The target was a DUF3168 domain-containing protein from unclassified Gammaproteobacteria.

Target sequence: MTKTRYPDLEIYIKAPELDLVADTITAILGPVSWSKTPSLYQGLATTDQGSSEVILQTRAYKAFTSIWLKANISTWDTDLDFALALSAQLSNEIRCSIDSWQEQEGDAPDLWWRLLDGAQKKVQWG

Starting antibody Fv, with heavy (HC) and light (LC) chains each numbered sequentially: VH: QVQLVESGGGLVKPGGSLRLSCAASGFTFSRYEMSWVRQAPGKGLEWVGRIKSKDEDATTDYAAPVKGRFTFSRDDSKNTLYLQMSSLKTEDTALYYCTTPLHHRGFPLSPLAYWGQGTLVTVSS VL: DIQMTQSPSSLSASVGDRVTITCRASQSIFSFLNWYQQKPGKAPKFLIYAADLLAGGVPSRFRGSGSGTDFTLTISSLQPEDFATYYCQQTVELPYTFGQGTKVEIK

This is the structural model for those sequences.
Amino acid sequence: MTKTRYPDLEIYIKAPELDLVADTITAILGPVSWSKTPSLYQGLATTDQGSSEVILQTRAYKAFTSIWLKANISTWDTDLDFALALSAQLSNEIRCSIDSWQEQEGDAPDLWWRLLDGAQKKVQWG
Amino acid sequence: QVQLVESGGGLVKPGGSLRLSCAASGFTFSRYEMSWVRQAPGKGLEWVGRIKSKDEDATTDYAAPVKGRFTFSRDDSKNTLYLQMSSLKTEDTALYYCTTPLHHRGFPLSPLAYWGQGTLVTVSS
Amino acid sequence: DIQMTQSPSSLSASVGDRVTITCRASQSIFSFLNWYQQKPGKAPKFLIYAADLLAGGVPSRFRGSGSGTDFTLTISSLQPEDFATYYCQQTVELPYTFGQGTKVEIK
């Protein structure tokens, strides 16, 4: 099966503890050098595929913190793969788009994956 | 095709009022934050403010020079953004653009991807 | 407010030239910088977001770089359609300020 690899990864996590998210990313992705403010963590992540910024922004949408890996240096191909990896470590609700953001402009359907309590469901988010 | 069309610009005296409209089509308007950016004749771009989507309570933020004088609103049933201007000053003379980001949910890095043609507001004695 | 200062304010160049425009923020904006192109009588067109990510359909001769306070837009081989005014914008904190612009003119 050929699997589309996204050039960047972006997922959303509800009301997290930012330090716990940052530590989890370091554990599942690789070493990250963080610069922190109360509302925004900017990190430089390094893997055997290179380096990329990783950005945590609180209240990117309501109580959700966005997690953005600017260049996909990970072992994950899609936002869902990243979301599943994070969901295995954190109990917070996690959401990600079903398709790449960059492929849909102005007309994007508002269906998302919602990961919570071991369940994966499609939800309308918006 | 995403389309934004501004209207309502014109000539007004200092202290006057004016309402601008931005008609949107080609995307799900209700899901998007909308912004106003202005450009004085022969000058650069100036961010005026933004209004968030309805499910973020249509929260507004304004640049300091217009705060208290400009009010944004949106009517999602008409796909229309409004800018109500009052207590207008000569320094408000500009071409007013409505804009919207590339994505309706995103990091604060989301660029202003779609712009209207602008509507000219001239504040002169 | 974060002030964005572009340099130079204008430049003259020939087709095929390498053009470099700088943008400096008054405080760190990390990588939260966008670049826009504006031709006379037209609305701005977004070119680059997050300092170095090209918008869809933007030619690869455009390159963004930088982080922190110092940013650069480079056009590796200037084309006739690239004569325009270029603006940077920060999006790290409200108000989302623009630089004053850099006009690129034909020599």

Every structure and binding effect here came from computation, so each is an informed guess rather than a measurement.

## Variant 1: HC G26W

We began with the starting design as our reference. HC G26W put a large aromatic side chain into CDR-H1, replacing a glycine that had no steady contact with the target. Predicted affinity stayed about where it was. The tryptophan found no partner either, probably because this position lay too far from the target, and the reference stood.

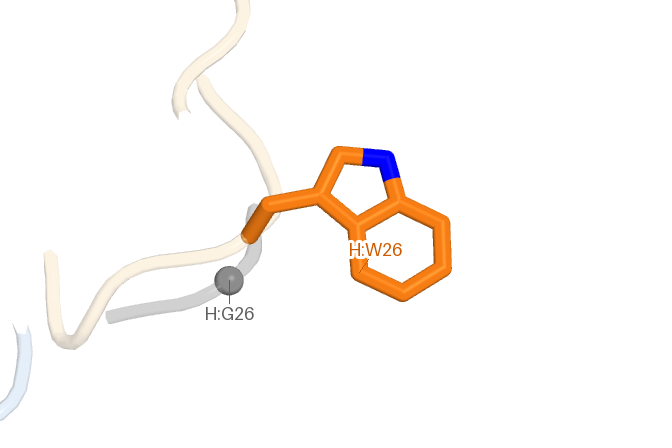
HC G26W, with no target residue near enough to draw; close-ups show the old side chain in gray, the new in orange and target residues in blue. These views use one predicted model apiece and draw its polar contacts as dashes; the text follows the consensus of the predictions, so the two can differ.

## Variant 2: HC H103Y

Next came HC H103Y in CDR-H3, where the histidine had no lasting hold on the target. Following this edit, the modelled complex showed improved binding. The tyrosine rested against target W101 and E103, so its longer aromatic side chain plausibly reached a surface that histidine had missed. This variant became the reference.

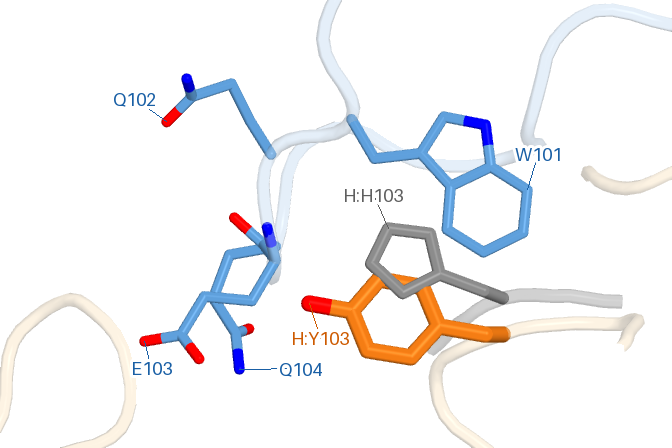
HC H103Y beside target W101, Q102, E103 and Q104.

## Variant 3: LC A55G

LC A55G removed a methyl group from a CDR-L2 residue that did not engage the target. Relative to the reference, computed binding was essentially unchanged. The glycine made no contact either. Elsewhere, HC G106 gained a backbone hydrogen bond with target A60 while HC Y103 lost target E103, changes that may have offset each other. The edit was not kept.

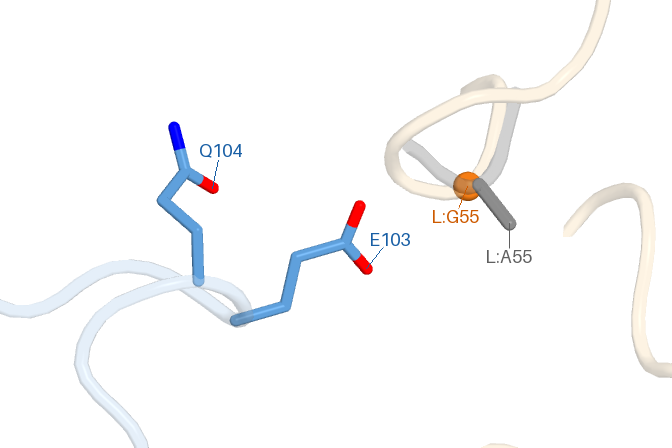
LC A55G near target E103 and Q104.

## Variant 4: LC A50W

Also in CDR-L2, LC A50W enlarged an alanine that lay against target W68 and hydrogen-bonded through its backbone to target K70. For this variant, we expected weaker binding than the reference's. The tryptophan kept both interactions, so the contacts alone did not explain the drop. Perhaps the large ring crowded a spot that suited a methyl group. Alanine stayed.

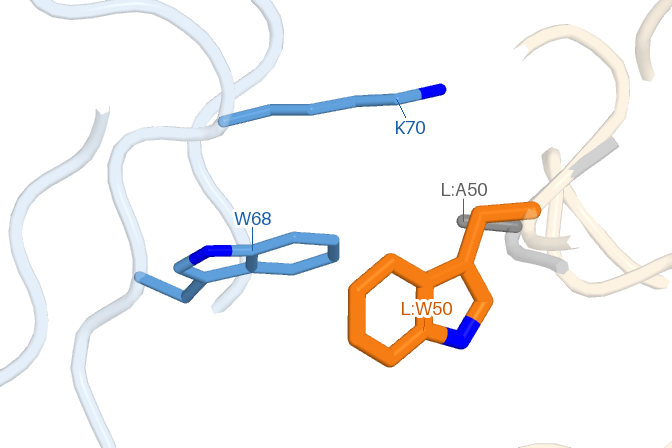
LC A50W with target W68 and K70.

## Variant 5: LC L53E

LC L53E introduced a negative charge in CDR-L2, where leucine had nestled against the same target pair, W68 and K70. Predicted affinity fell sharply, and the complex could no longer be placed with confidence. A glutamate near a lysine might sound attractive, but the leucine was probably covering the tryptophan ring and the lysine's hydrocarbon stem, a job that a carboxylate does poorly. We kept the reference.

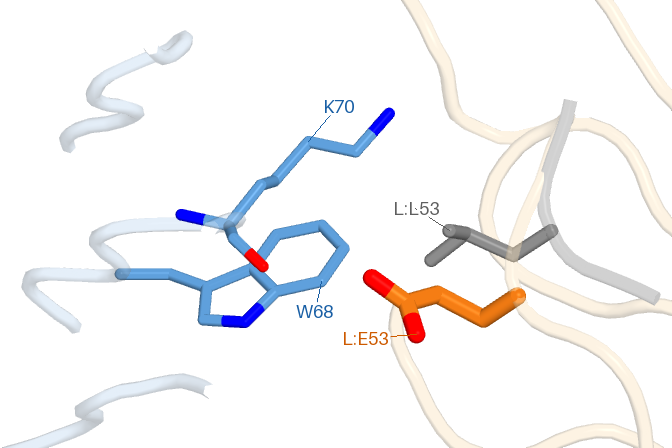
LC L53E with target W68 and K70.

## Variant 6: LC D52W

One residue back, LC D52W replaced an aspartate that formed a salt bridge with target K70. After this edit, modelled binding was severely impaired. No reliable binding arrangement emerged, so we had no new contacts to read. The likely trouble was the loss of a polar partner for the lysine, the added bulk, or both. The edit was set aside.

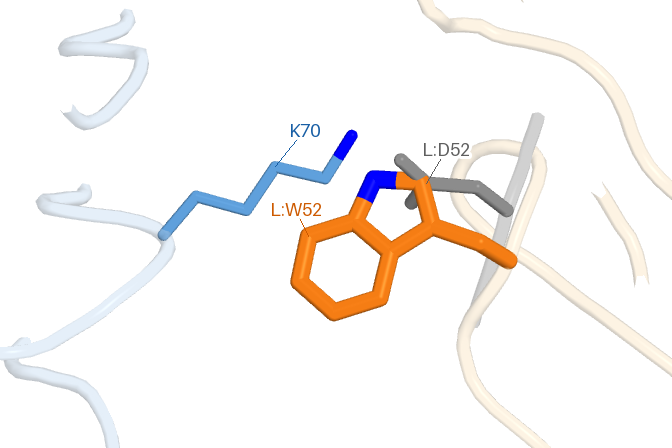
LC D52W beside target K70.

## Variant 7: HC L102A

Back in CDR-H3, HC L102A shortened a leucine that leaned on target E103 and Q104. Against the reference, predicted binding held roughly level. The alanine lost those contacts, and the loop's others were reshuffled: HC F107 traded target E10 for I55 and Q57, while HC R105 let go of target Y61 and W125. Leucine against these polar residues apparently contributed little. The reference did not change.

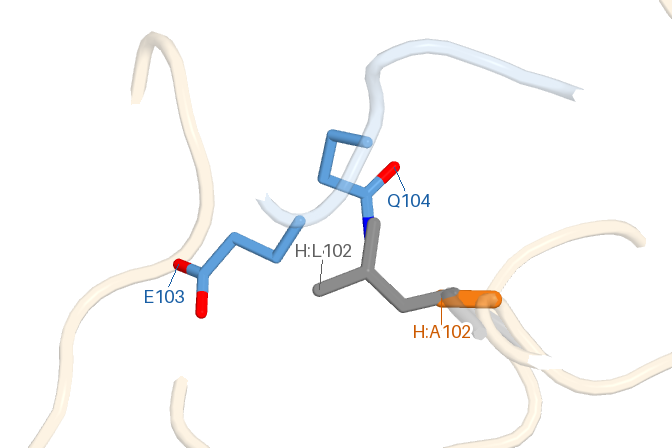
HC L102A with target E103 and Q104.

## Variant 8: HC Y114F

HC Y114F took the hydroxyl off a tyrosine at the end of CDR-H3 that only grazed target Q104. We expected this variant to bind on a par with the reference. The phenylalanine had no steady contact, which suggested that the hydroxyl's brush with the target had been worth little. The edit was not carried forward.

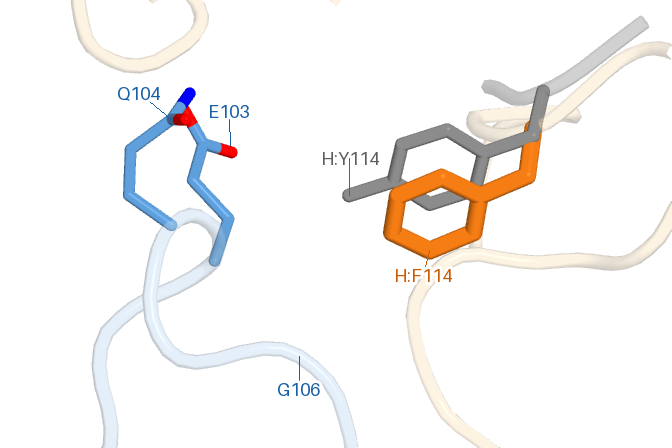
HC Y114F near target E103, Q104 and G106.

## Variant 9: HC F107L

HC F107L swapped an aromatic side chain for an aliphatic one in CDR-H3, where the phenylalanine sat against target E10 and W68. Computed affinity was about the same as before. Leucine kept E10 but not W68, and HC R105 lost target Y61 and W125. A smaller hydrophobic group seemed adequate here, though the contacts did not show why those losses cost so little. Phenylalanine remained.

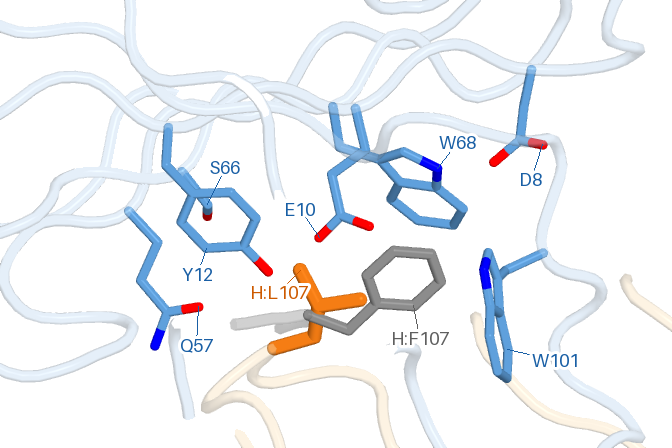
HC F107L among target D8, E10, Y12, Q57, S66, W68 and W101.

## Variant 10: HC Y32S

In CDR-H1, HC Y32S cut back a tyrosine that made only glancing contact with target D107 and A108. With this edit, the complex was predicted to bind better.

The serine itself had no steady contact, but the binder shifted on the target. HC R105 left target Y61 and W125 and formed salt bridges with target D8 and D79, while HC Y103 lost target E103. Removing the ring may have let the binder settle where its arginine could reach those acids. This variant became the reference.

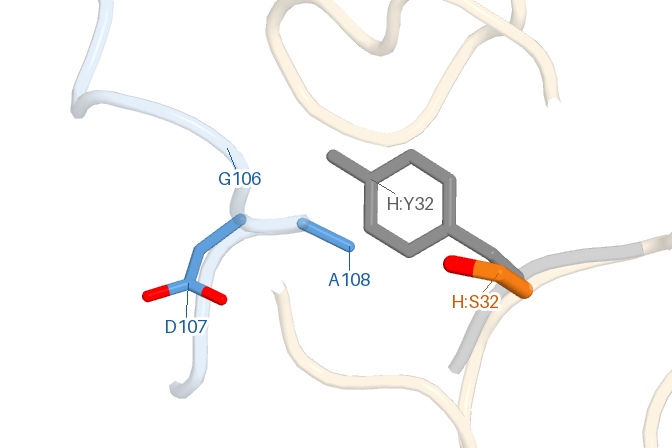
HC Y32S near target G106, D107 and A108.

## Variant 11: LC D52N

We returned to the CDR-L2 aspartate that was salt-bridged to target K70, this time with the neutral, similarly shaped edit LC D52N. Relative to the reference, modelled binding hardly moved. Asparagine hydrogen-bonded to the lysine, and LC F32 picked up target Q57. Taken with the tryptophan result, this suggested that a compact polar partner mattered more than the charge itself. The reference kept its aspartate.

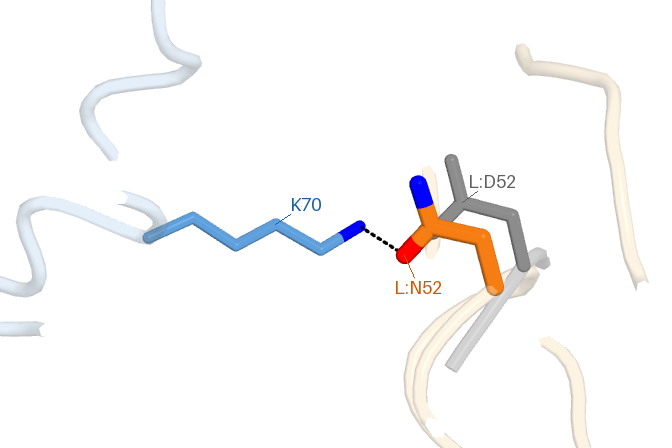
LC D52N beside target K70.

## Variant 12: LC T91N

LC T91N exchanged one small polar residue for another in CDR-L3, at a position with no regular target contact. We expected binding comparable to the reference's. The asparagine also stayed clear of the target, which likely explained the indifference, although HC R105 gained a contact with target Y6. The edit was left behind.

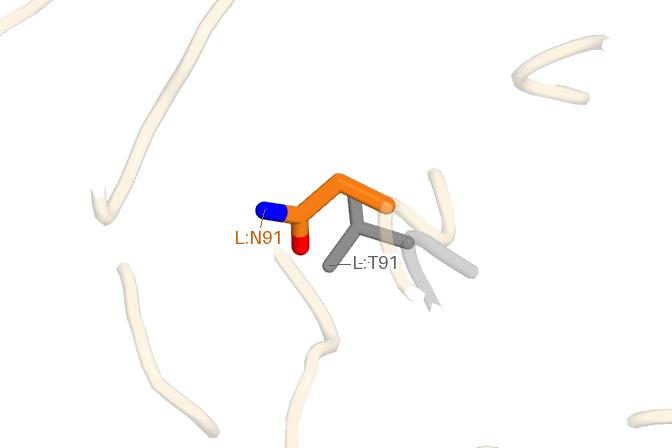
HC and LC close-up at LC T91N, with no target residue near enough to draw.

## Variant 13: LC F32L

In CDR-L1, LC F32L replaced a phenylalanine that pressed against the hydrophobic target residues L40 and I55. Predicted affinity rose above the reference's. Yet the leucine only skimmed target L40, I55 and Q57, while HC R105 gained target Y6. These contacts offered no clear explanation, though a smaller side chain may have eased the fit of the surrounding loops. This variant became the reference.

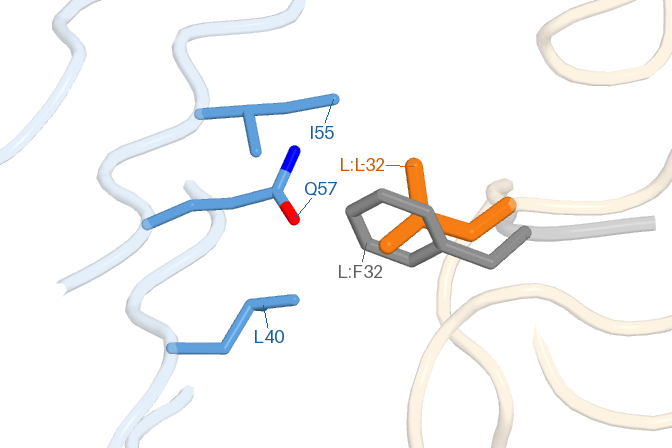
LC F32L with target L40, I55 and Q57.

## Variant 14: HC D55A/L102A/L109H

HC D55A/L102A/L109H changed two loops at once. In CDR-H2, D55 had hydrogen-bonded to target Y61 and lain against it and target G126. In CDR-H3, L102 had touched target E105, and L109 had no steady partner. Following these edits, the modelled complex showed stronger binding.

HC A55 gave up target Y61, kept G126 and made a backbone hydrogen bond to K62, while HC A102 still touched target E105. HC H109 now hydrogen-bonded to target E10 and rested on it and W68. Elsewhere, HC R31 gained target P109, HC F107 gained target Q57, and HC R105 traded target Y6 for a backbone hydrogen bond to Y12.

A polar ring suits a site with both an acid and a tryptophan, so the histidine was a plausible contributor. We could not credit any one edit, however, and L102A alone had been neutral in an earlier reference. All three were carried forward.

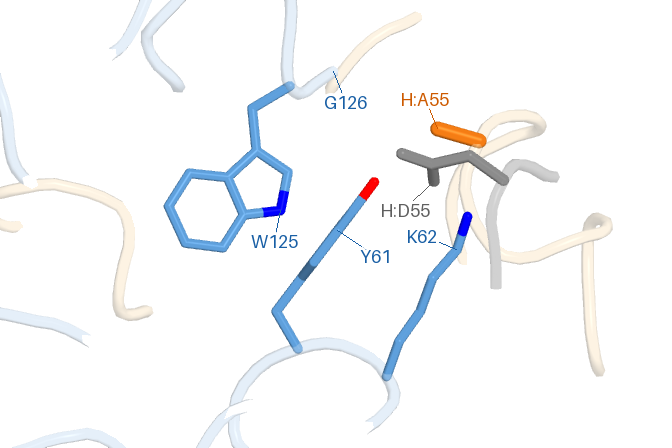
HC D55A with target Y61, K62, W125 and G126.

## Variant 15: HC R105K

HC R105K kept the positive charge at a busy CDR-H3 position. The arginine formed salt bridges with target D8 and D79, lay against W101, and hydrogen-bonded to the D8 backbone and, through its own backbone, to Y12. Compared with the reference, computed binding deteriorated.

Lysine preserved the salt bridges and added target E10 and W68, but lost the Y12 bond. HC Y103 gained target W101, P109 and W112, whereas HC R31 lost target P109 and HC A102 lost target E105. Charge alone seemed insufficient, and arginine's flat, branched tip may have positioned the loop better. Arginine stayed.

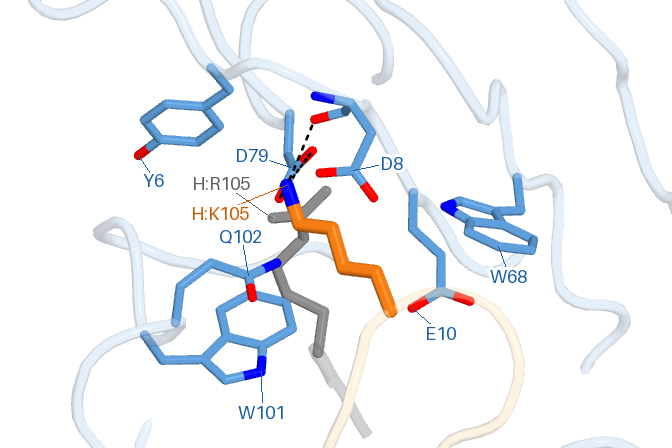
HC R105K, with the old binder laid onto the new pose, among target Y6, D8, E10, W68, D79, W101 and Q102.

## Variant 16: HC R31F

HC R31F placed an aromatic ring in CDR-H1. The arginine had formed salt bridges with target D107 and D110 and hydrogen bonds to the backbone of target A108 and P109. We expected this variant to bind far more weakly than the reference.

Phenylalanine lay against target P109, Q124 and G126, but could supply none of those polar bonds. The binder shifted, with HC A102 losing target E105 and HC Y103 losing target D107 and A108. The arginine had probably anchored this acidic loop, and it was retained.

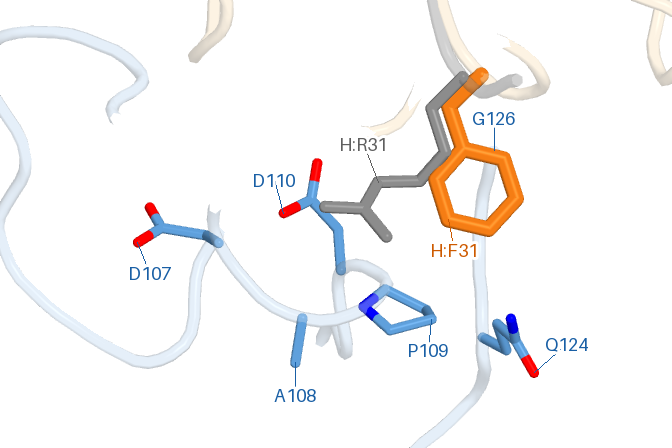
HC R31F with target D107, A108, P109, D110, Q124 and G126.

## Variant 17: HC R31N/A102L/Y103H

HC R31N/A102L/Y103H put a neutral amide in place of that arginine and restored two original CDR-H3 residues. R31 had gripped the target loop from D107 to D110, and A102 had touched target E105. Y103 had rested on target D107 and A108, with a backbone hydrogen bond to G106. Predicted affinity dropped far below the reference's.

HC N31 managed only a hydrogen bond to target D110, and HC L102 and H103 scarcely reached target W101. The binder shifted, and HC P108 met target Q57 and A60, while contacts from HC H104 and R105 to target D8 were lost. The result fitted a need for arginine at HC 31, but the blame could not be apportioned. None of these edits was kept.

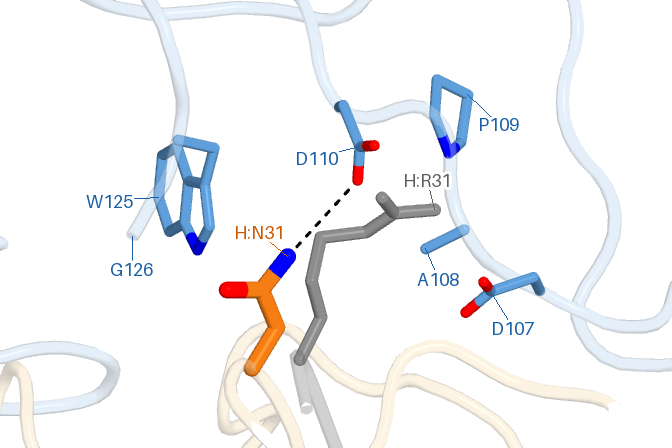
HC R31N with target D107, A108, P109, D110, W125 and G126.

## What the target wanted from a binder

The best design was variant 14, which carried HC Y32S/D55A/L102A/H103Y/L109H and LC F32L. Its modelled interface was confident, and it was predicted to bind far better than the starting design.

Final sequence: VH: QVQLVESGGGLVKPGGSLRLSCAASGFTFSRSEMSWVRQAPGKGLEWVGRIKSKAEDATTDYAAPVKGRFTFSRDDSKNTLYLQMSSLKTEDTALYYCTTPAYHRGFPHSPLAYWGQGTLVTVSS VL: DIQMTQSPSSLSASVGDRVTITCRASQSIFSLLNWYQQKPGKAPKFLIYAADLLAGGVPSRFRGSGSGTDFTLTISSLQPEDFATYYCQQTVELPYTFGQGTKVEIK

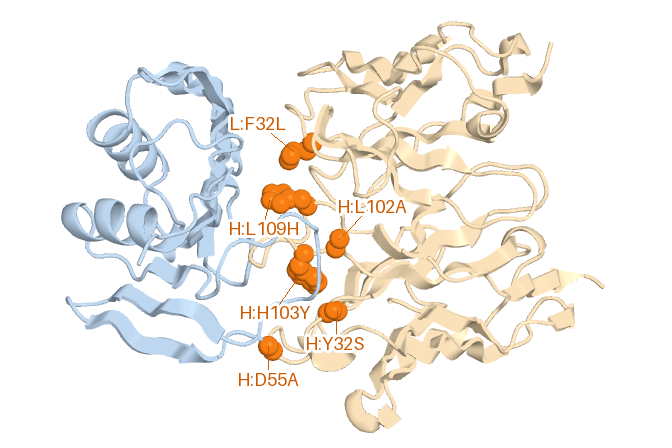
The final complex, with the target in pale blue, the binder in pale orange and side chains that differ from the start as orange spheres.

The predictions favored arginines facing the target's acidic patches: HC R31 at D107 and D110, and HC R105 at D8 and D79. Tyrosine was preferred to histidine at HC 103, where it ended up against target D107 and A108. The favored design also had HC H109 against target E10 and W68, though that edit was never tested alone. At HC 107, either phenylalanine or leucine had served.

Around target W68 and K70, the predictions favored a small residue at LC 50, a compact polar one at LC 52 and a hydrophobic one at LC 53. Smaller side chains also did better at HC 32 and LC 32, despite making less direct contact.

The edits to avoid, by these predictions, were tryptophan at LC 50 or 52, glutamate at LC 53, and replacement of either arginine, even by lysine at HC 105. Edits at HC 26, HC 114, LC 55 and LC 91, which had little or no contact with the target, made no appreciable difference.